The target was thiamine biosynthesis protein ThiS from Planctomycetota: MLSLTINGKKREFAAGLIKATLSSLLDELGINHATIVAEVDGEIIKRQDFDETKLSSGQRIELVRFVGGG

The starting binder was a nanobody, numbered sequentially rather than by an antibody scheme: QLQLQESGPGLVKPSETLSLTCTVSGGSVTNRHAVWSWIRQPPGKGLEWIGHIYYDGDTDYNPSLENRVTISVDTSKNQFSLKLSSVTAADTAVYYCARLNARSRGEDGYFYRGQGTLVTVSS

Predicted complex (target, then binder):
């Protein structure tokens, strides 16, 4: 069980995400990686690092969309 | 109080390099919670992301432009800059510099952006 706070809202994910990365979280949420800026526990995570950023229960994640996909 | 000001030539010839600078005051380009961005809006079209530069100088570019884009930071002047090479008329747009910050409070806290500067690509 992976328990995260995402944009201030608590979410729980099944144990199948035990080795979850930020990339796999975004895939689970249906979010295009190229459309967001991410911060985990107060640290900006660069898009190039999404695949290697491992997640743990209790972390706080902020996802900021680029406005104006035009 | 944070302020962003774009500067650079308003007219650029085809095939040349568009070069803009964003001067940041009331904040620091090395703020670990901020991502510094260039955005543009061609006439009659929506906003298009150009790219980001992170607090440590690493960059992330829109794939459609990445072959022509360089974004850099000058920490001593508290500025970040855009270079867009090999321009054509399609690059005519209002260019904005911006700060993205997930930590900002309020409804528009994700962006603090400049007034914008029109760059026209024309012979």
């Amino acid at each position: 069980m992976l328990s995260l706070t995402i944009n201030g809202k608590k979410r729980e994910f099944a144990a199948g995400l035990i080795k979850a990365t930020l990339s796999s979280l975004l895939d689970e949420l249906g979010i295009n990686h190229a459309t967001i800026v991410a911060e985990v526990d107060g640290e900006i995570i660069k898009r190039q690092d999404f695949d290697e950023t491992k997640l743990s229960s209790g972390q706080r994640i902020e996802l900021v969309r680029f406005v104006g996909g035009g | 109080q944070l302020q962003l000001q774009e500067s650079g030539p308003g007219l650029v010839k085809p095939s040349e390099t568009l070069s803009l600078t964003c001067t940041v005051s009331g904040g620091s380009v090395t703020n670990r919670h901020a991502v510094w961005s260039w955005i543009r809006q061609p006439p009659g079209k929506g906003l298009e992301w150009i790219g980001h530069i992170y607090y440590d100088g690493d960059t992330d570019y829109n794939p459609s432009l990445e072959n022509r884009v360089t974004i850099s930071v000058d920490t001593s002047k508290n500025q970040f800059s855009l270079k867009l090479s090999s321009v054509t008329a399609a690059d005519t747009a209002v260019y904005y510099c911006a700060r993205l910050n997930a930590r900002s409070r309020g409804e528009d806290g994700y962006f603090y952006r400049g007034q914008g500067t029109l760059v026209t690509v024309s012979s």

The site spanned the target's strand residues V37, E39 and V64, loop residues including I44, K46 and F66, and helical R47. The binder's CDR1 lay against target E39 and I44, CDR2 set three aspartates against target K46 and R47, and CDR3 and the framework covered the target's C-terminal stretch. Nothing here was measured; all structures and effects were predicted.

The first trial, Y110I, gave a loss of predicted affinity. In CDR3, Y110 had rested against target V64, and with isoleucine the complex could not be modelled reliably. Hydrophobic character alone apparently did not replace the aromatic ring.

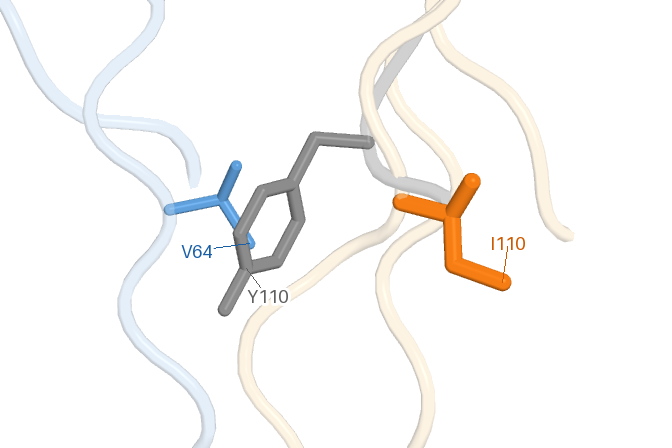
Y110I beside target V64, with the old side chain gray, the new one orange and the target blue. In every panel, a dashed line is a polar contact in that particular model; the text counts only contacts that most of the models share.

With A102P, the modelled association improved. This CDR3 alanine had only grazed target E39, E62 and V64, whereas proline packed against all three. Its ring probably filled spare room while stiffening the loop. The variant became the working design.

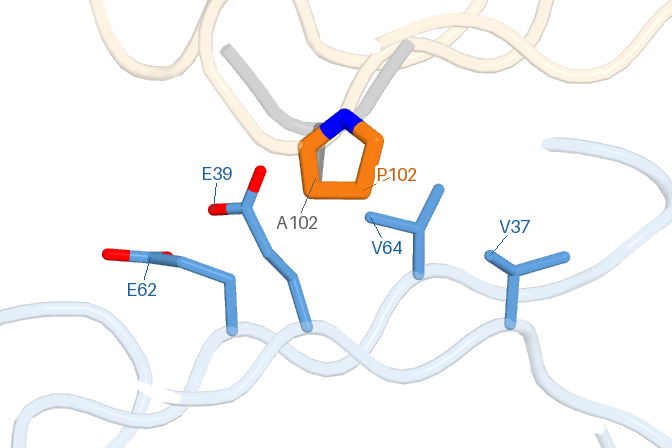
A102P with target V37, E39, E62 and V64.

D60E was predicted to hold the target about as tightly as before. In CDR2, D60 had lain against target R47 in a salt bridge; the longer glutamate hydrogen-bonded to that residue's backbone instead. The exchange seemed even, and aspartate stayed.

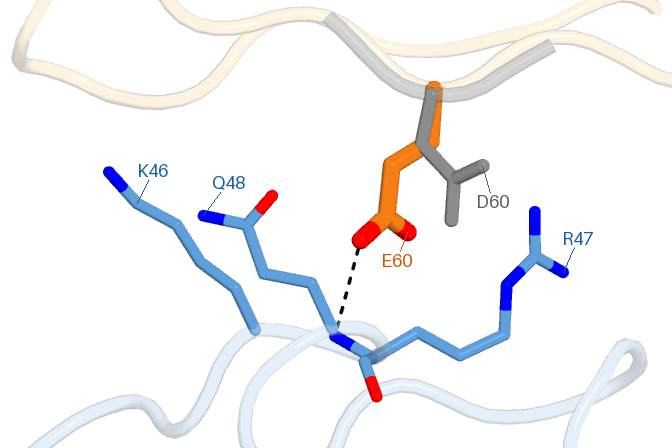
D60E near target K46, R47 and Q48.

D56Y+D60Y brought a large loss of predicted affinity. The two aspartates had formed salt bridges with target K46 and R47, respectively, and the variant had no dependable binding pose. Bulky neutral rings presumably suited this basic patch poorly, although neither replacement was tested alone.

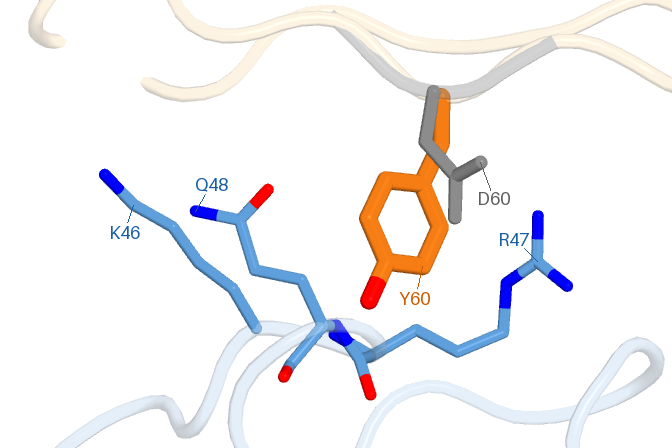
D60Y, laid onto the earlier design's pose, near target K46, R47 and Q48.

With A34V+F111D, the computed association strengthened, and both replacements were carried forward. In CDR1, V34 brushed target I44 where alanine had made no lasting contact. In CDR3, D111 gave up the phenylalanine's packing against target F66, V67 and G68, but binder W49 and D108 took up G68 and V67, and binder G109 gained a backbone-to-backbone hydrogen bond with target R65. This rearrangement may have outweighed packing lost at binder V35 and P102; neither replacement could be credited separately.

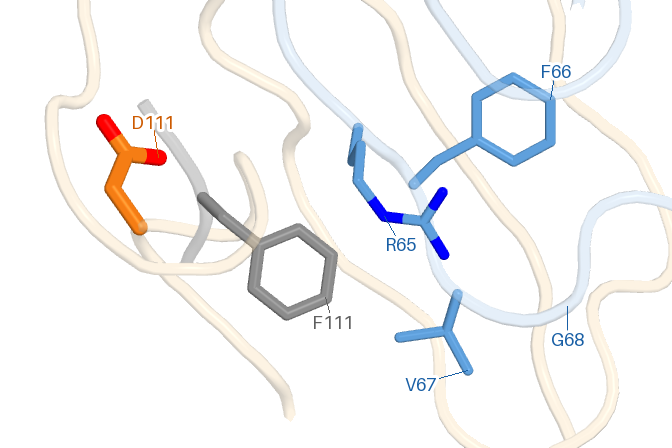
F111D alongside target R65, F66, V67 and G68.

H33F was expected to hold the target more weakly. The CDR1 histidine had hydrogen-bonded to the backbone of target G42. Phenylalanine, with no polar group to offer, merely skimmed target G42 and I44, and binder L100 lost contact with target V64.

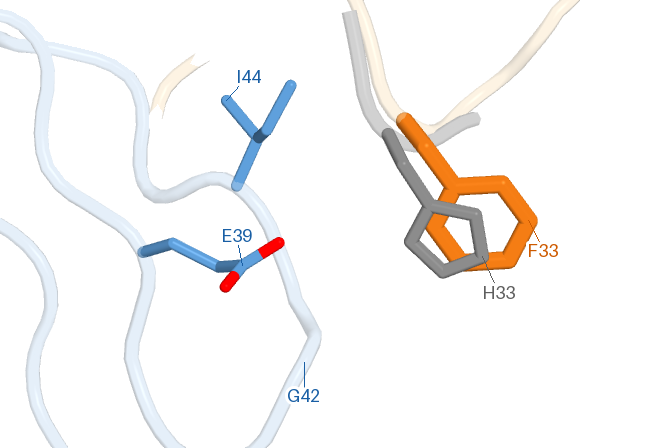
H33F near target E39, G42 and I44.

P102Y+Y110A caused a steep fall in predicted affinity. In the working design, P102 had fitted against target E39 and I44, and Y110 against target F66 and V67. No trustworthy pose emerged, so crowding at one position could not be distinguished from lost packing at the other.

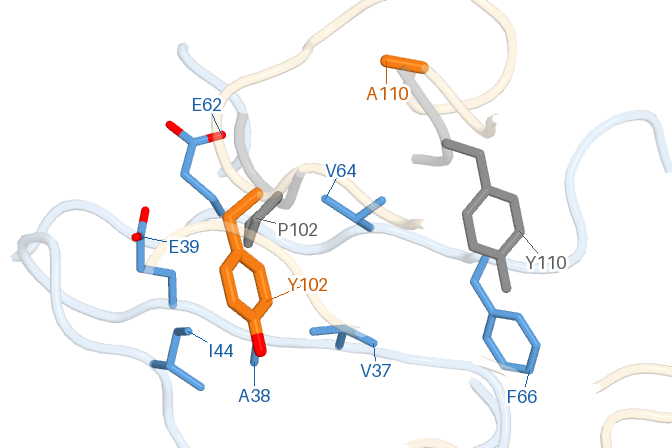
P102Y+Y110A with target residues including E39, I44, V64 and F66.

With R103G, the modelled association deteriorated. Glycine removed a CDR3 salt bridge to target E39, and the backbone bond between binder G109 and target R65 also disappeared. Greater loop flexibility may have compounded the loss of charge.

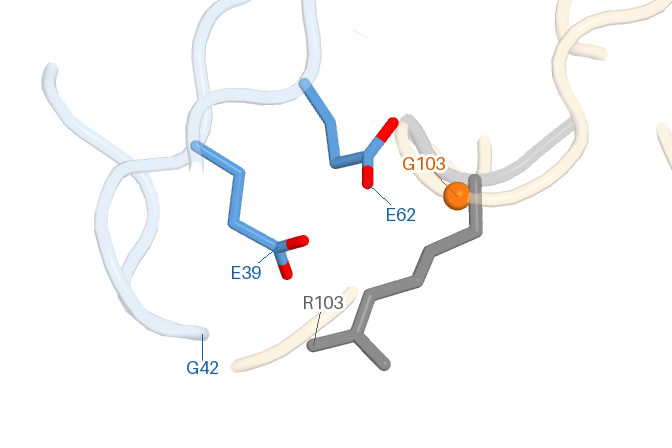
R103G near target E39, G42 and E62.

H33R was predicted to grip the target more tightly, and it entered the working design. Arginine exchanged the histidine's hydrogen bond to target G42 for a salt bridge with target E39. Taken with H33F, this suggested a position that rewarded polar contact, particularly from a long, positively charged side chain.

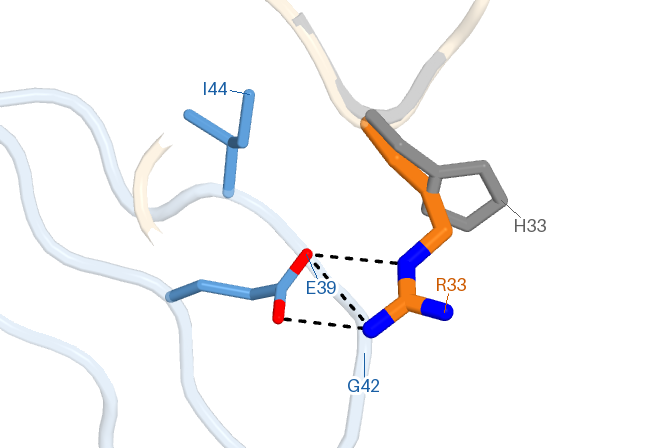
H33R with target E39, G42 and I44.

D60E+P102Y produced a large loss of predicted affinity. E60 again traded the salt bridge with target R47 for a backbone hydrogen bond. Y102 added target V37 and A38 to the proline's contacts, while binder L100 lost target V64. Since D60E alone had been neutral in an earlier design, tyrosine was the likelier cause, perhaps distorting the loop despite its broader contact.

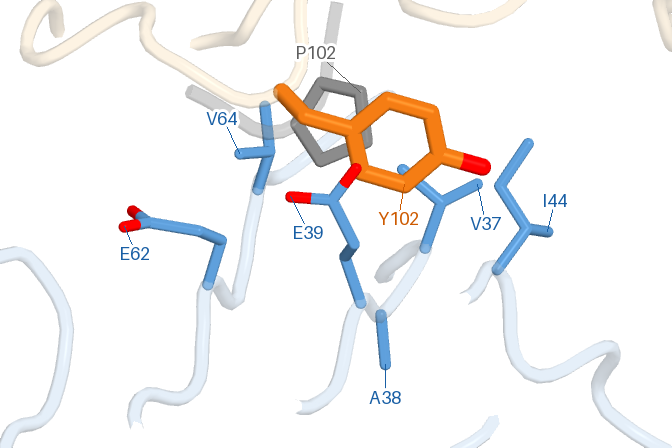
P102Y among target V37, A38, E39, I44, E62 and V64.

With Y54F+S104K, the computed association improved, and both were kept. In CDR2, F54 lay against target I44 and K46 as tyrosine had, while K104 in CDR3, like serine, scarcely reached target V64. Binder R105 gained a hydrogen bond to the backbone of target N7, but contacts at the replaced positions did not explain the gain.

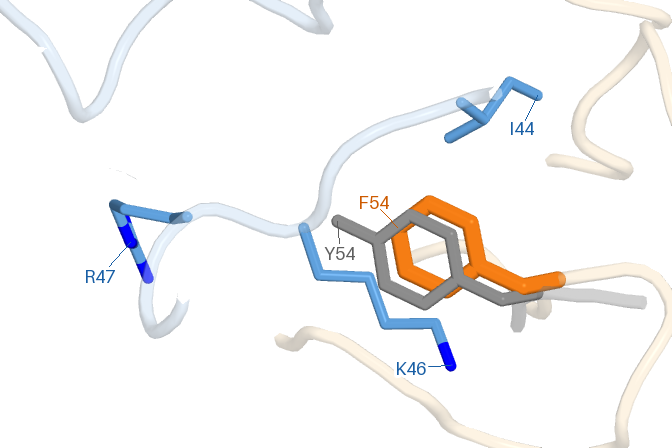
Y54F beside target I44, K46 and R47.

R105G was expected to hold the target far more weakly. This CDR3 arginine had packed against target N7, bonded to its backbone and formed a salt bridge with target E62. Glycine offered only a glancing contact with target V64, and binder R103 also left E62. An anchor at this edge of the site had apparently gone.

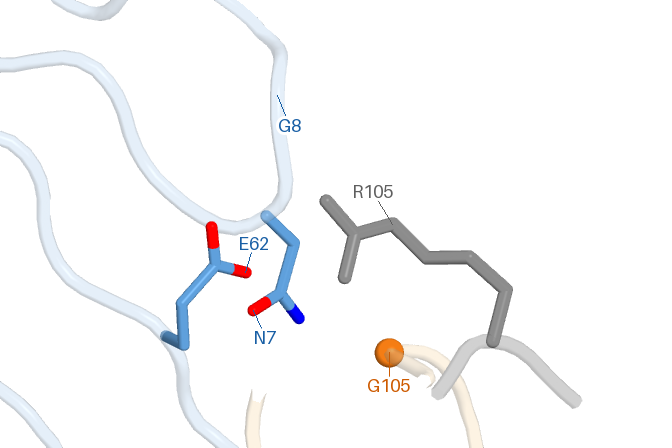
R105G near target N7, G8 and E62.

N101G+R105Y lowered predicted affinity sharply. Binder position 101 hardly met target V64 with either residue. Y105 still contacted target N7 and E62, but a hydrogen bond to E62 replaced the salt bridge, and the bond to N7's backbone vanished. Binder R103 also lost its bridge to target E39. Weaker charge pairing, a looser loop or both may have been responsible.

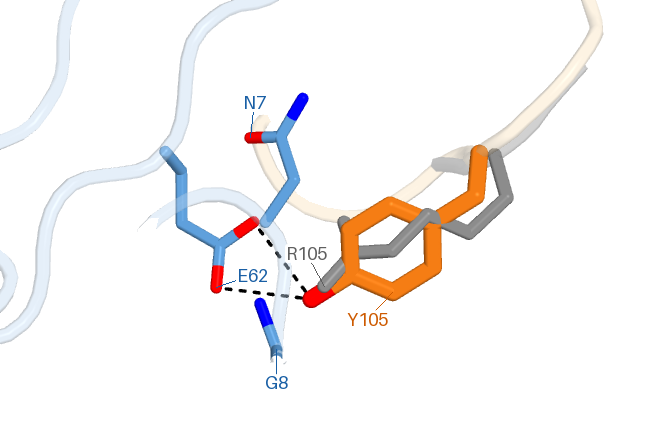
R105Y with target N7, G8 and E62.

With Y110V, the modelled association deteriorated greatly. Tyrosine had by now been resting on target F66 and hydrogen-bonding to its backbone; valine made no persistent contact. The links from binder R33 to target E39 and from binder G109 to target R65 went too, suggesting that the tyrosine helped seat the wider interface.

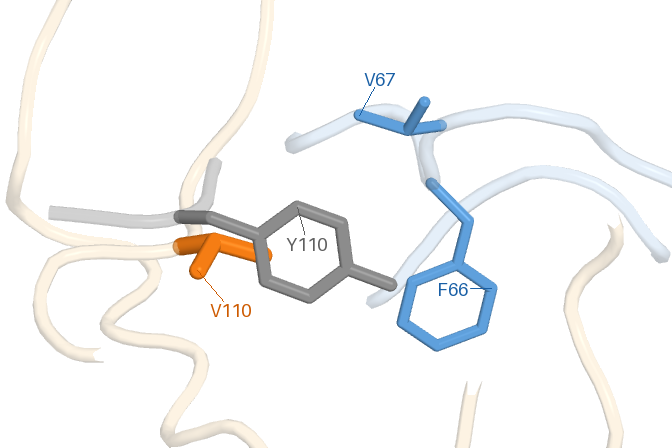
Y110V beside target F66 and V67.

R103P+Y110W was predicted to loosen the hold on the target greatly. Proline touched target E39 but lacked the arginine's salt bridge to it and its packing against target E62. Tryptophan stayed on target F66 without the backbone hydrogen bond. Packing apparently could not replace the polar contacts, though each replacement's share remained unknown.

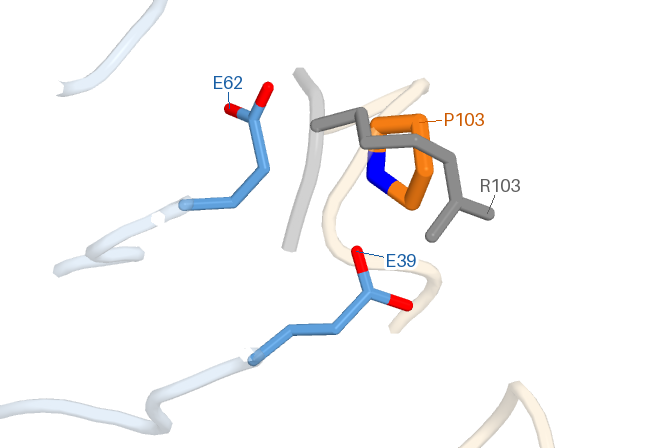
R103P near target E39 and E62.

P102S+E107T gave a large loss of predicted affinity. Serine hydrogen-bonded to target E39 but no longer reached target I44. In CDR3, T107 made a backbone hydrogen bond with target R65, which glutamate had only brushed, and binder R103 gained a salt bridge to target E62. The added bonds left the result unexplained; losing proline's shape and rigidity was one possible cause.

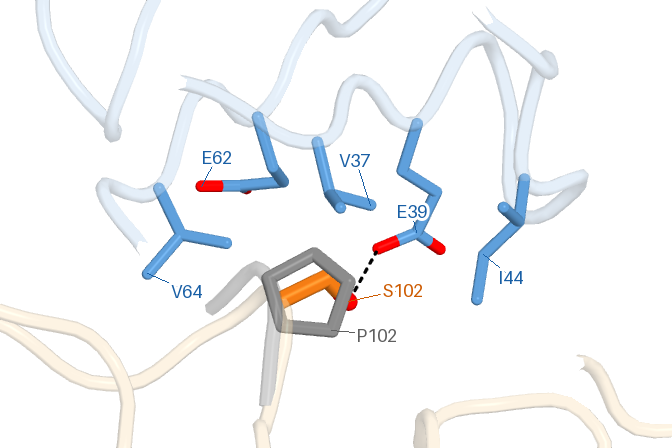
P102S among target V37, E39, I44, E62 and V64.

With L100I+R103S, the computed association became much weaker. In CDR3, I100 retained the leucine's contacts with target V37, V64 and F66, while serine reduced the salt bridge with target E39 to a hydrogen bond. Binder R105 and Y110 lost their bonds to the target backbone. The result echoed R103G, although isoleucine may have contributed.

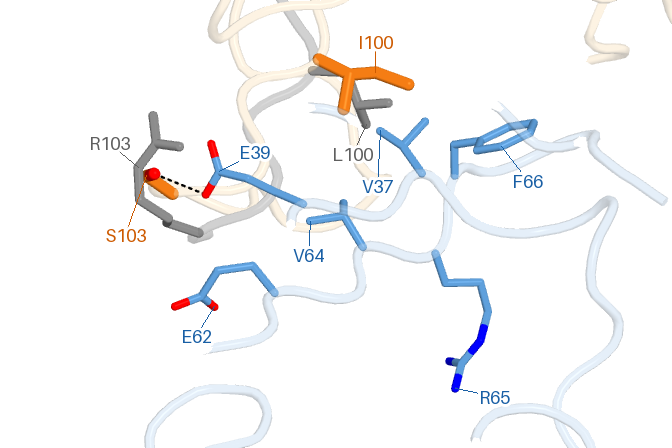
L100I+R103S with target residues including V37, E39, V64 and F66.

L100I+P102A was expected to hold the target far less tightly. Isoleucine again kept the leucine's partners, while alanine retained target E39 but lost target I44. Despite new contacts elsewhere, binder G109 and Y110 lost their hydrogen bonds to the target backbone. Removing proline reversed an earlier gain, and isoleucine's branching near the backbone may also have shifted the loop.

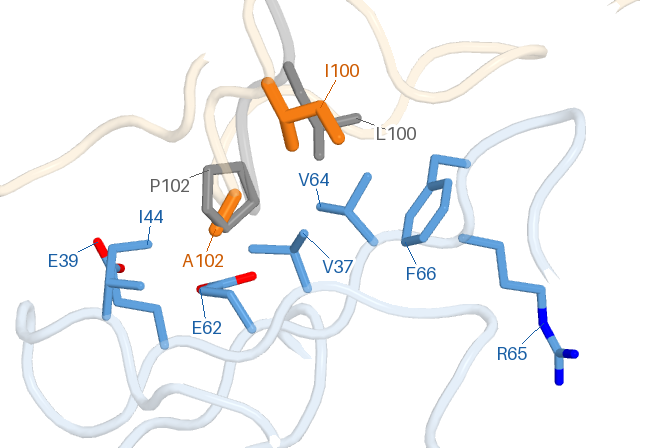
L100I+P102A with target residues including V37, E39, I44, V64 and F66.

The best design of the series carried H33R+A34V+Y54F+A102P+S104K+F111D, had a confidently modelled interface and ranked far above the start in predicted binding: QLQLQESGPGLVKPSETLSLTCTVSGGSVTNRRVVWSWIRQPPGKGLEWIGHIFYDGDTDYNPSLENRVTISVDTSKNQFSLKLSSVTAADTAVYYCARLNPRKRGEDGYDYRGQGTLVTVSS

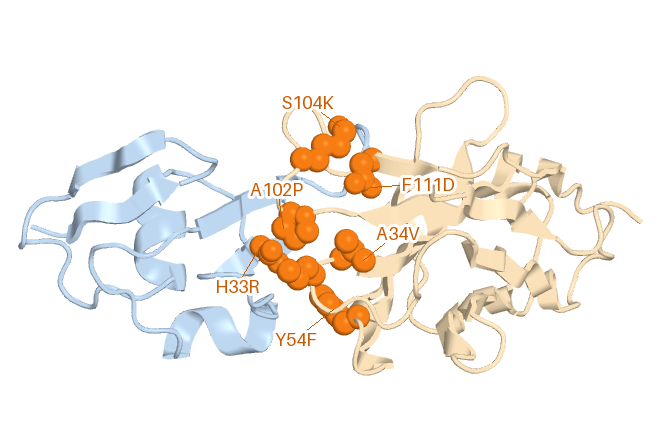
The final complex, with the target pale blue, the binder pale orange and side chains that differ from the start as orange spheres.

The predictions favored a binder that matched both charged patches of ThiS: arginines at 33, 103 and 105 facing target E39 and E62, and acidic residues at 56, 58 and 60 facing target K46 and R47. On the hydrophobic surface, they favored a compact proline at 102 beside target I44 and a tyrosine at 110 that both packed against target F66 and bonded to its backbone. Binder W49, H52, F54 and L100 supplied further packing, and G109 paired with the backbone of target R65.

They disfavored removing those arginines, phenylalanine at 33 and branched aliphatic residues at 110, as well as combinations that put tyrosines at 56 and 60, displaced P102 or introduced I100. Extra contacts did not rescue predicted affinity in variants that gave up the CDR3 proline or arginines.